The target is a DUF1902 domain-containing protein from Parvibaculum sp.

Target sequence: MAGRLVIRAEWDEEAKVWIATSEDLPGLVTEAATVEQLIERAKAVIPELLEANGIAWDSSTPIHIMADRVEKFEATH

Starting nanobody (residues numbered sequentially along each chain, not by an antibody scheme): EVQLVESGGGLVQAGGSLRLSCAASGFDISNSHAYWYRQAPGKEREWVAAILSMGRTFYADSVKGRFTISRDNSKNTVYLQMNSLKPEDTAVYYCNVQRFRSDPNVDSYWGQGTQVTVSS

Predicted starting complex, target first:
């Protein structure tokens, strides 16, 4: 496999957390307060998820994090 | 001492409904993520649904609109309501719970599974 594991991080404004999902690894669904924490949580569970899904994975294959967050800019004052 | 016990499986006719339970003991599920997986004979284990600690839910495309994952923290239990069951839903269903004690440490627990058989 020449690709990488893509993780999409989306900000949930109501819950104030980043939510990670991946089309490459079904069941990789988790959350954390910051992107840095999210990456660490994802890395901690990826090996077990690969095993559970029967997916062979080379641990040297990079993880690609794509974070998406919409913010409003209001210049009051 | 930590244990997940699935129940609620059985034999049901196509179009019927079942509600699976996953009772946790030895820890509190309120700060956990919970997942359902299934494995049909001769197939790889397949993710079905997830509920995050803050209550947001996610589903595999094959079950979306038919299955509902939920959690009752007061009963320390995770549920999977399965409606409009099809023969292809026949599998052993497993509960998985991930507990975050301190970042990045994650404890992951699996139940022994409960059989669901959907007859045509």
């Amino acid at each position: 496999m020449a690709g990488r594991l893509v993780i999409r991080a989306e900000w949930d404004e109501e819950a104030k957390v980043w939510i990670a999902t991946s089309e490459d690894l079904p069941g990789l669904v988790t959350e954390a307060a910051t992107v840095e924490q999210l990456i660490e949580r994802a890395k901690a569970v990826i090996p077990e998820l690969l095993e559970a899904n029967g997916i062979a994975w080379d641990s040297s294959t990079p993880i690609h994090i794509m974070a998406d967050r919409v913010e409003k800019f209001e210049a009051t004052h | 001492e930590v244990q997940l016990v699935e129940s609620g499986g059985g034999l049901v006719q196509a179009g019927g409904s079942l509600r699976l339970s996953c009772a946790a003991s030895g820890f509190d599920i309120s700060n956990s993520h919970a997942y359902w997986y299934r494995q049909a004979p001769g197939k790889e284990r397949e993710w079905v649904a997830a509920i995050l600690s803050m209550g947001r839910t996610f589903y595999a495309d094959s079950v979306k609109g038919r299955f509902t994952i939920s959690r009752d923290n007061s009963k320390n239990t995770v549920y999977l309501q399965m409606n409009s069951l099809k023969p292809e839903d026949t599998a052993v269903y497993y509960c998985n719970v991930q507990r975050f004690r301190s970042d990045p440490n994650v404890d992951s627990y699996w139940g022994q599974g409960t059989q669901v058989t959907v007859s045509s």

All structures and binding outcomes here are computed predictions, and none has been tested by experiment.

## Mutant 1: Asp28 to Ser

The starting design is the first incumbent, the best design so far. Its Asp28, in CDR1, has no stable contact with the target. Changing it to Ser is predicted to leave binding about the same. Ser28 also stays clear of the target, so the lost charge probably matters little.

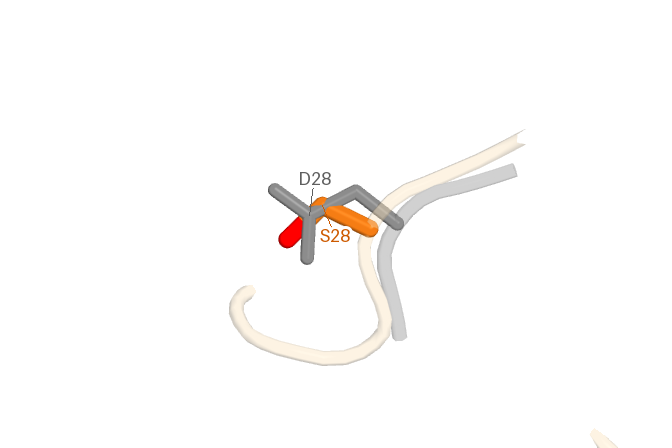
Asp28 to Ser, with the old side chain in gray and the new in orange; target residues, blue in these close-ups, are too distant to appear here. Each close-up shows one of several predicted models, with close polar atoms joined by dashes; the text follows the consensus of the predictions, so the two can differ.

## Mutant 2: Ser108 to Asn

Ser108, in CDR3, hydrogen-bonds to Glu48 on the target's helix. With Asn in its place, the predicted effect is neutral. Asn108 only grazes Glu48, which suggests that this hydrogen bond is dispensable.

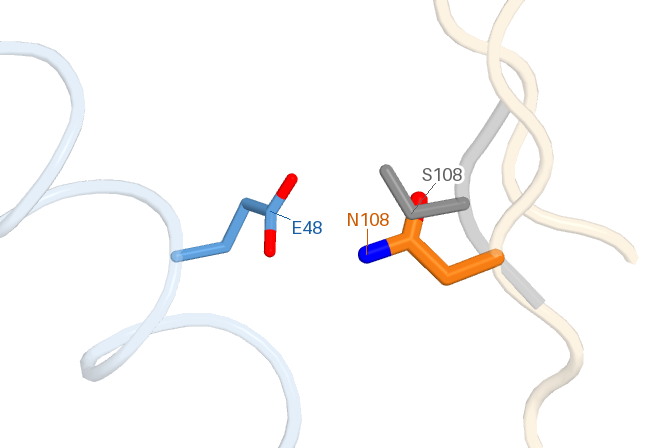
Ser108 to Asn, shown with target Glu48.

## Mutant 3: Asp103 to Ser

Asp103, in CDR3, forms a salt bridge with Arg41 on the target's helix. The Ser mutant is predicted to bind about as well as the incumbent. Ser103 loses the bridge and merely brushes target Glu40. Exposed ion pairs often contribute little because water competes for both partners, which may apply here.

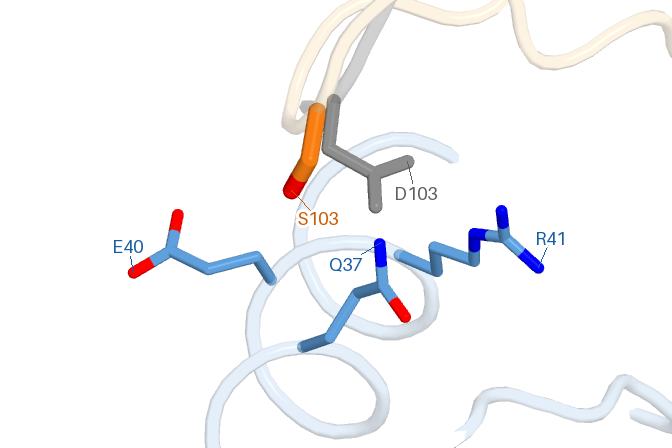
Asp103 to Ser, shown with target Gln37, Glu40 and Arg41.

## Mutant 4: Asp103 to Glu

The same Asp103, paired with target Arg41, is lengthened to Glu. Predicted binding is essentially unchanged. Glu103 preserves the salt bridge, but the extra reach brings no evident benefit.

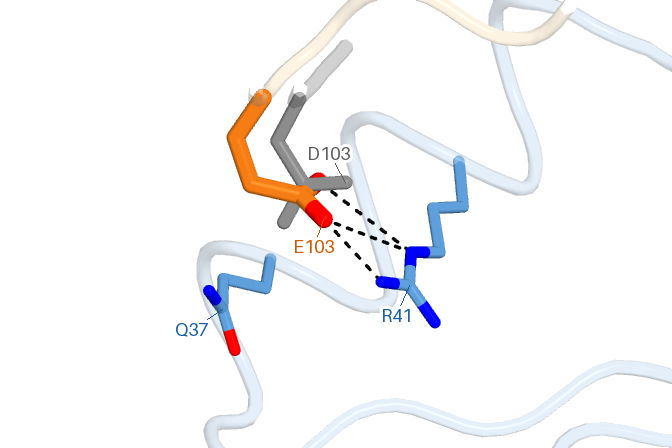
Asp103 to Glu, shown with target Gln37 and Arg41.

## Mutant 5: Asp103 to Pro

Pro replaces Asp103, removing the charge that pairs with target Arg41 and restricting the backbone. The mutation is computed to be neutral. Pro103 makes only a glancing contact with target Glu40. The position appears to need neither a charge nor much backbone freedom.

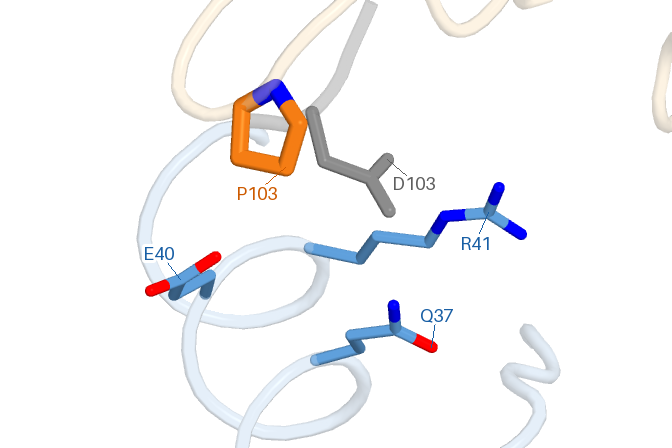
Asp103 to Pro, shown with target Gln37, Glu40 and Arg41.

## Mutant 6: Ala50 to Gly

Ala50, in CDR2, rests against Val29 in a target loop. Trimming it to Gly has no appreciable predicted effect. Gly50 has no lasting target contact, but binder Leu52 and Phe58 also cover Val29 in the incumbent, which may make the methyl group expendable. The starting design remains the incumbent.

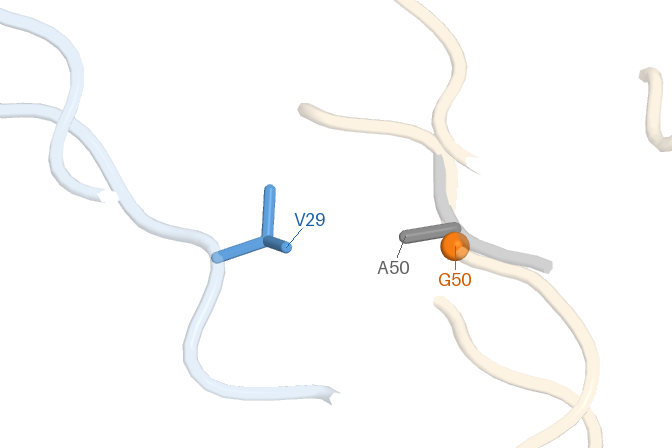
Ala50 to Gly, shown with target Val29.

## Mutant 7: His33 to Asn

His33, in CDR1, hydrogen-bonds to target Thr30 and lies against both Thr30 and Glu31 on a strand. Its mutation to Asn is predicted to boost binding. Asn33 gives up the Thr30 contacts and hydrogen-bonds to Glu31. An amide is a good donor to a carboxylate, so the change of partner may account for the gain. This mutant becomes the incumbent.

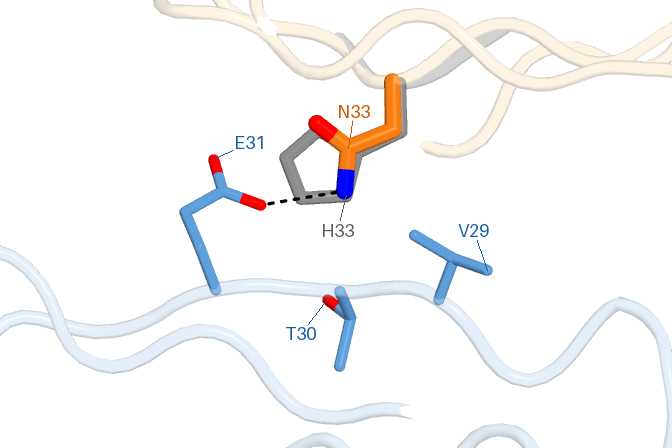
His33 to Asn, shown with target Val29, Thr30 and Glu31.

## Mutant 8: Asp103 to Ala

In the new incumbent, Asp103 no longer makes a persistent target contact. The Ala mutant is predicted to bind about equally well. Ala103 does not engage the target either, in keeping with the tolerance already seen at this position.

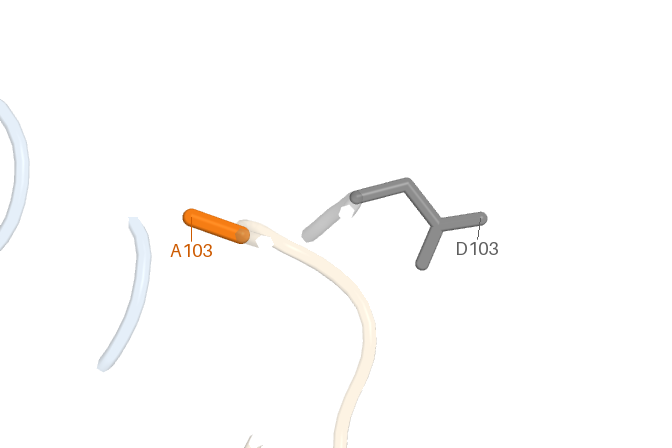
Asp103 to Ala, with no target residue near enough to draw.

## Mutant 9: Ser102 to Gly

Ser102, in CDR3, has no regular partner on the target. Replacing it with Gly makes little difference to predicted binding. Gly102 likewise stays out of contact, and this version of the loop seems to accept the added flexibility. The incumbent keeps Ser.

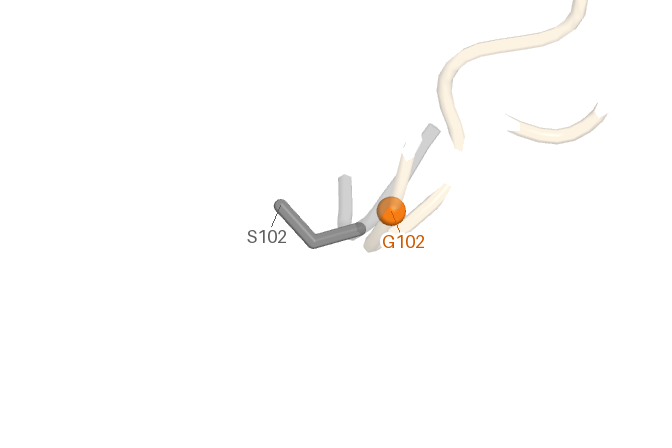
Ser102 to Gly, with no target residue within drawing range.

## Mutant 10: Leu52 to Thr

Leu52, in CDR2, sits against target Ile19, Val29 and Thr30, a largely nonpolar patch. The Thr mutant is predicted to bind more weakly. Thr52 leaves the patch to touch and hydrogen-bond with target Glu31. Binder Met54 shifts from Ile19 to Glu31, adding a backbone hydrogen bond, and binder Gln98 meets target Val45, while Asn33 loses its bond to Glu31. The new contacts apparently cannot make up for the hydrophobic packing that the longer Leu provides.

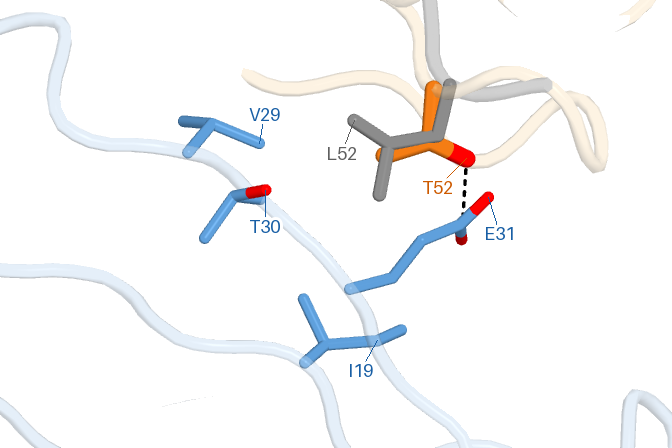
Leu52 to Thr, shown with target Ile19, Val29, Thr30 and Glu31.

## Mutant 11: Arg56 to Lys

Arg56, in CDR2, forms a salt bridge with target Asp12 and lies along Ile19, both on strands. Substituting Lys is computed to be neutral. Lys56 retains both interactions, although binder Trp110 loses touch with target Ala52. A positive charge on a long aliphatic stem seems sufficient, and the incumbent stands.

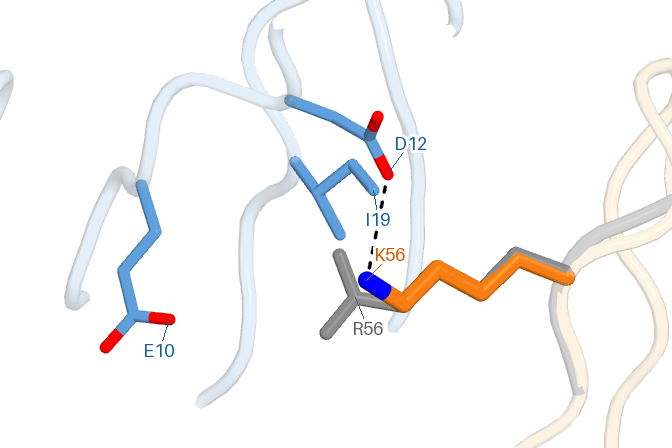
Arg56 to Lys, shown with target Glu10, Asp12 and Ile19.

## Mutant 12: Arg56 to Gln

Arg56, with its bridge to target Asp12 and its contact with Ile19, now becomes Gln. The predicted effect is negative. Gln56 still touches Ile19, but offers Asp12 a neutral hydrogen bond, and binder Met54 loses contact with Ile19. Since Lys is tolerated, the likely cause is the missing positive charge beside the acidic Asp12 and Glu10.

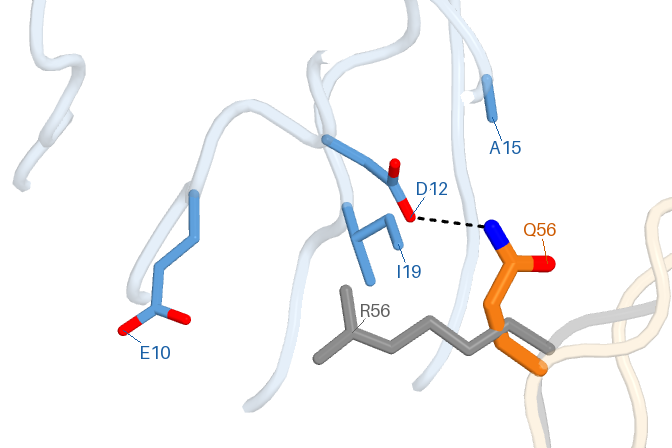
Arg56 to Gln, shown with target Glu10, Asp12, Ala15 and Ile19.

## Mutant 13: Leu52 to Tyr

Tyr replaces Leu52 where it meets target Ile19, Val29 and Thr30. This mutation is predicted to diminish binding sharply. No reliable bound arrangement emerges, so new contacts cannot be assigned. A large, rigid ring may not fit the space that Leu occupies.

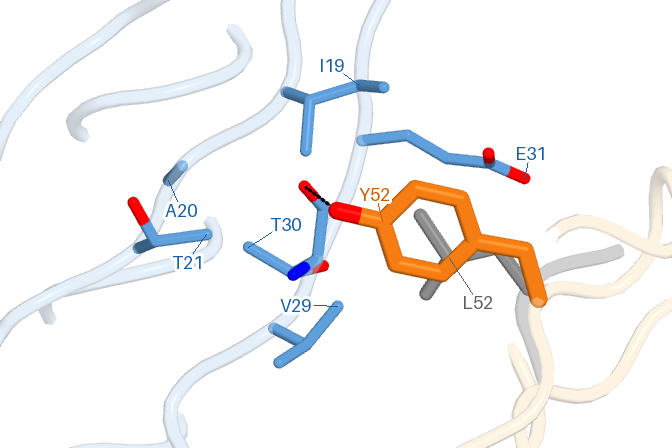
Leu52 to Tyr, shown with target Ile19, Ala20, Thr21, Val29, Thr30 and Glu31.

## Mutant 14: Asn33 to Tyr

Asn33, which hydrogen-bonds to target Glu31, is changed to Tyr. The mutant is predicted to bind about as tightly as the incumbent. Tyr33 lies against Glu31 and hydrogen-bonds to both it and target Arg41, while binder Asp103 picks up contacts with target Gln37 and Arg41. These additions bring no net gain, so Asn stays. Tyr's tolerance suggests that Asn's advantage over His comes from its hydrogen bonding rather than its small size.

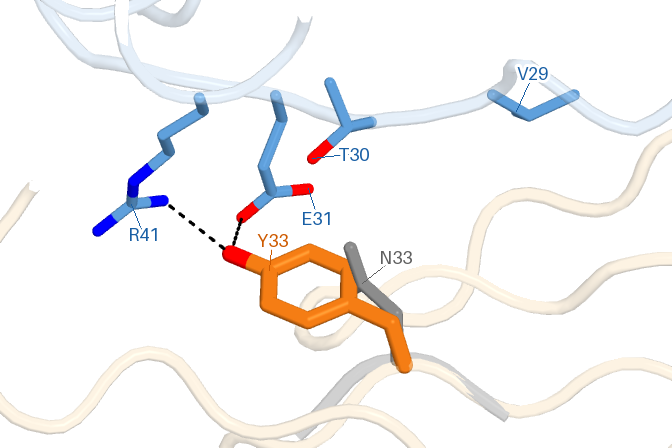
Asn33 to Tyr, shown with target Val29, Thr30, Glu31 and Arg41.

## Mutant 15: Leu52 to His

Leu52 is exchanged for His at the patch formed by target Ile19, Val29 and Thr30. The mutation is computed to be strongly unfavorable. The model of the complex is too uncertain for its contacts to be read. His is smaller than Tyr but also flat and partly polar. Together with Thr, these results suggest that the site needs both the aliphatic character and the shape of Leu.

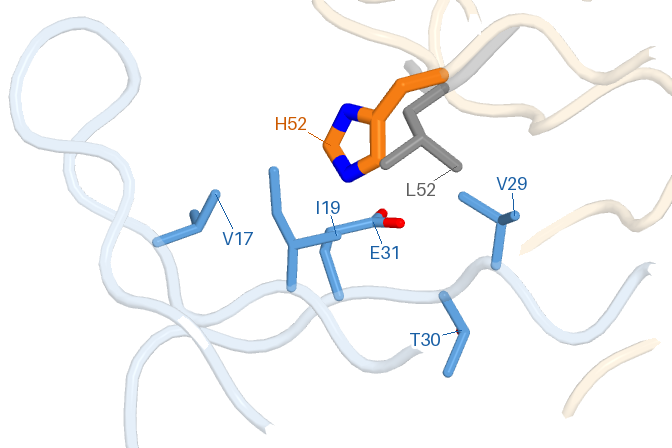
Leu52 to His, shown with target Val17, Ile19, Val29, Thr30 and Glu31.

## Mutant 16: Phe100 to Leu

Phe100, in CDR3, leans on Arg41 and Val45 of the target's helix. The Leu mutant is predicted to bind more tightly. Leu100 keeps the Arg41 contact and trades Val45 for Glu31. Elsewhere in the binder, framework Tyr37 meets target Leu49, Met54 touches Glu31, and the Ser53 backbone gains a hydrogen bond to Glu31 as Asn33 loses its own. The smaller side chain may let the binder settle better against both strand and helix. This mutant, which retains Asn33, becomes the incumbent.

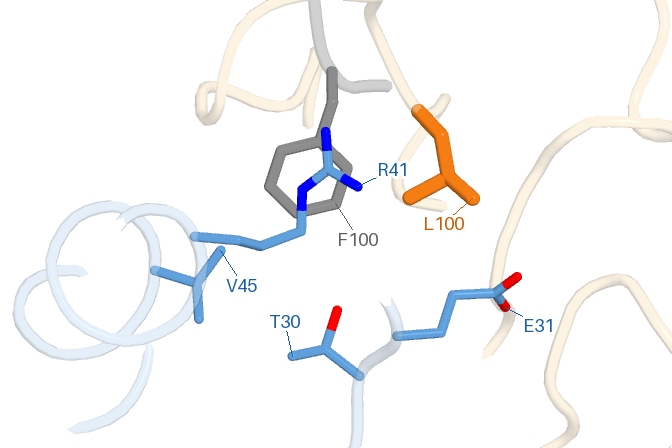
Phe100 to Leu, shown with target Thr30, Glu31, Arg41 and Val45.

## Mutant 17: Ser102 to Gly

Ser102 still lacks a stable target contact, and its mutation to Gly is now made alongside Leu100. Here it is predicted to diminish binding. Gly102 only skims target Arg41, and binder Pro104 loses its backbone hydrogen bond to that residue, although framework Glu44 gains a contact with target Gly54. In this incumbent the CDR3 backbone engages Arg41, so flexibility that was harmless earlier may now loosen a useful loop conformation.

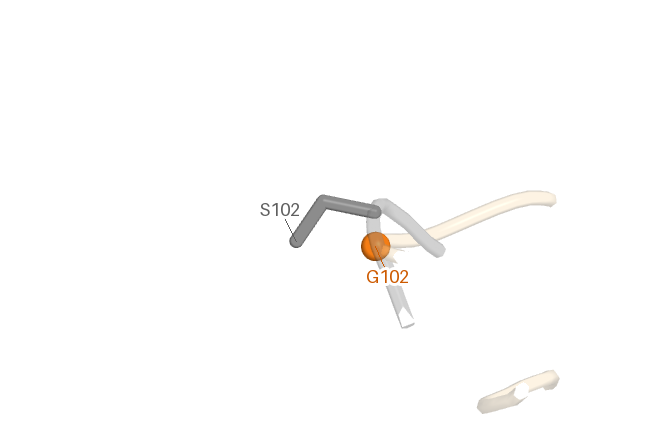
Ser102 to Gly in the Leu100 design, with no target residue close enough to show.

## Mutant 18: Ser53 to Tyr

Ser53, in CDR2, hydrogen-bonds to target Glu31 through both its backbone and its side chain. For the Tyr mutant, the predicted effect is negative. Tyr53 rests against Glu31 without those bonds. Binder Asn33 regains its bond to Glu31 and Trp47 touches target Val29, but Leu100 loses Glu31 and Arg41, and the Arg101 backbone releases Arg41. The bulky ring probably disturbs the close fit around Glu31, with consequences that reach CDR3.

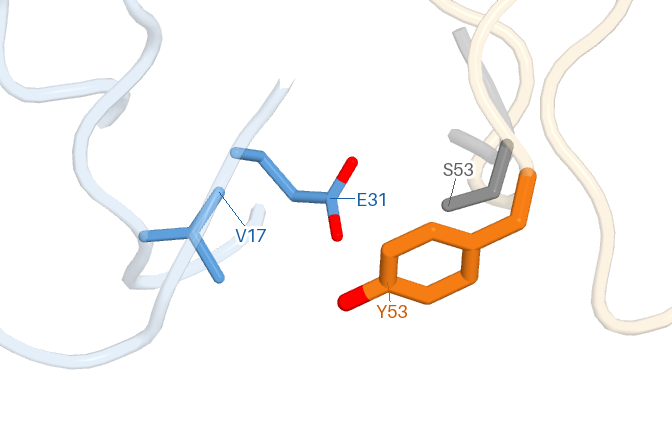
Ser53 to Tyr, shown with target Val17 and Glu31.

## The final design

The best design is mutant 16, which carries His33 to Asn and Phe100 to Leu. It is predicted to bind far more tightly than the starting design, and its interface is modelled with confidence.

Final sequence: EVQLVESGGGLVQAGGSLRLSCAASGFDISNSNAYWYRQAPGKEREWVAAILSMGRTFYADSVKGRFTISRDNSKNTVYLQMNSLKPEDTAVYYCNVQRLRSDPNVDSYWGQGTQVTVSS

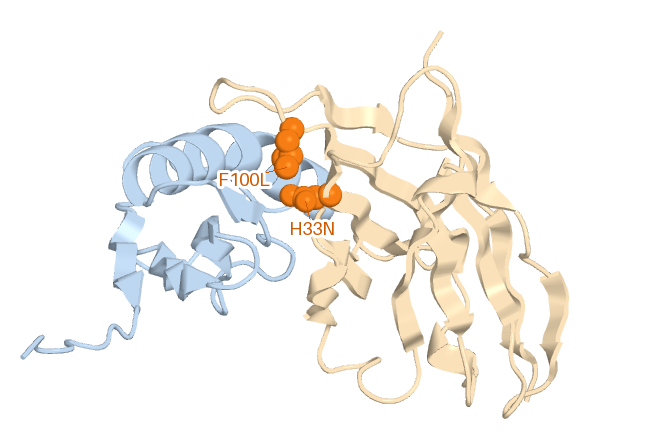
The final complex, with the target in pale blue, the binder in pale orange and the side chains that differ from the start as orange spheres.

## What the target wants

The predictions favor nonpolar cover for target Ile19 and Val29, centered on binder Leu52 and supported by Phe58 and Met54. Position 52 is the most sensitive one tested: Thr is computed to be unfavorable, and Tyr and His much more so. Beside it, position 56 needs a long, positive side chain, Arg or Lys, to meet target Asp12 and Glu10; neutral Gln is best avoided.

Around target Glu31, the predictions favor a small hydrogen-bond donor at position 53, Ser rather than Tyr, and Leu rather than Phe at position 100, where it also reaches Arg41. Position 33 prefers Asn or Tyr to His, although Asn33 has no stable target contact in the final model. The backbone of binder Arg101, Asp103 and Pro104 hydrogen-bonds to Arg41, and with Leu100 present, Gly at 102 is best avoided.

Binder Tyr35 bonds to the backbone of target Val29, while framework Tyr37, Arg45, Trp47 and Trp110 cover the end of the helix and a nearby loop. None of these binder residues is mutated, so their requirements remain untested. Positions 28, 50, 103 and 108 accept the substitutions tried in earlier incumbents, with no predicted gain.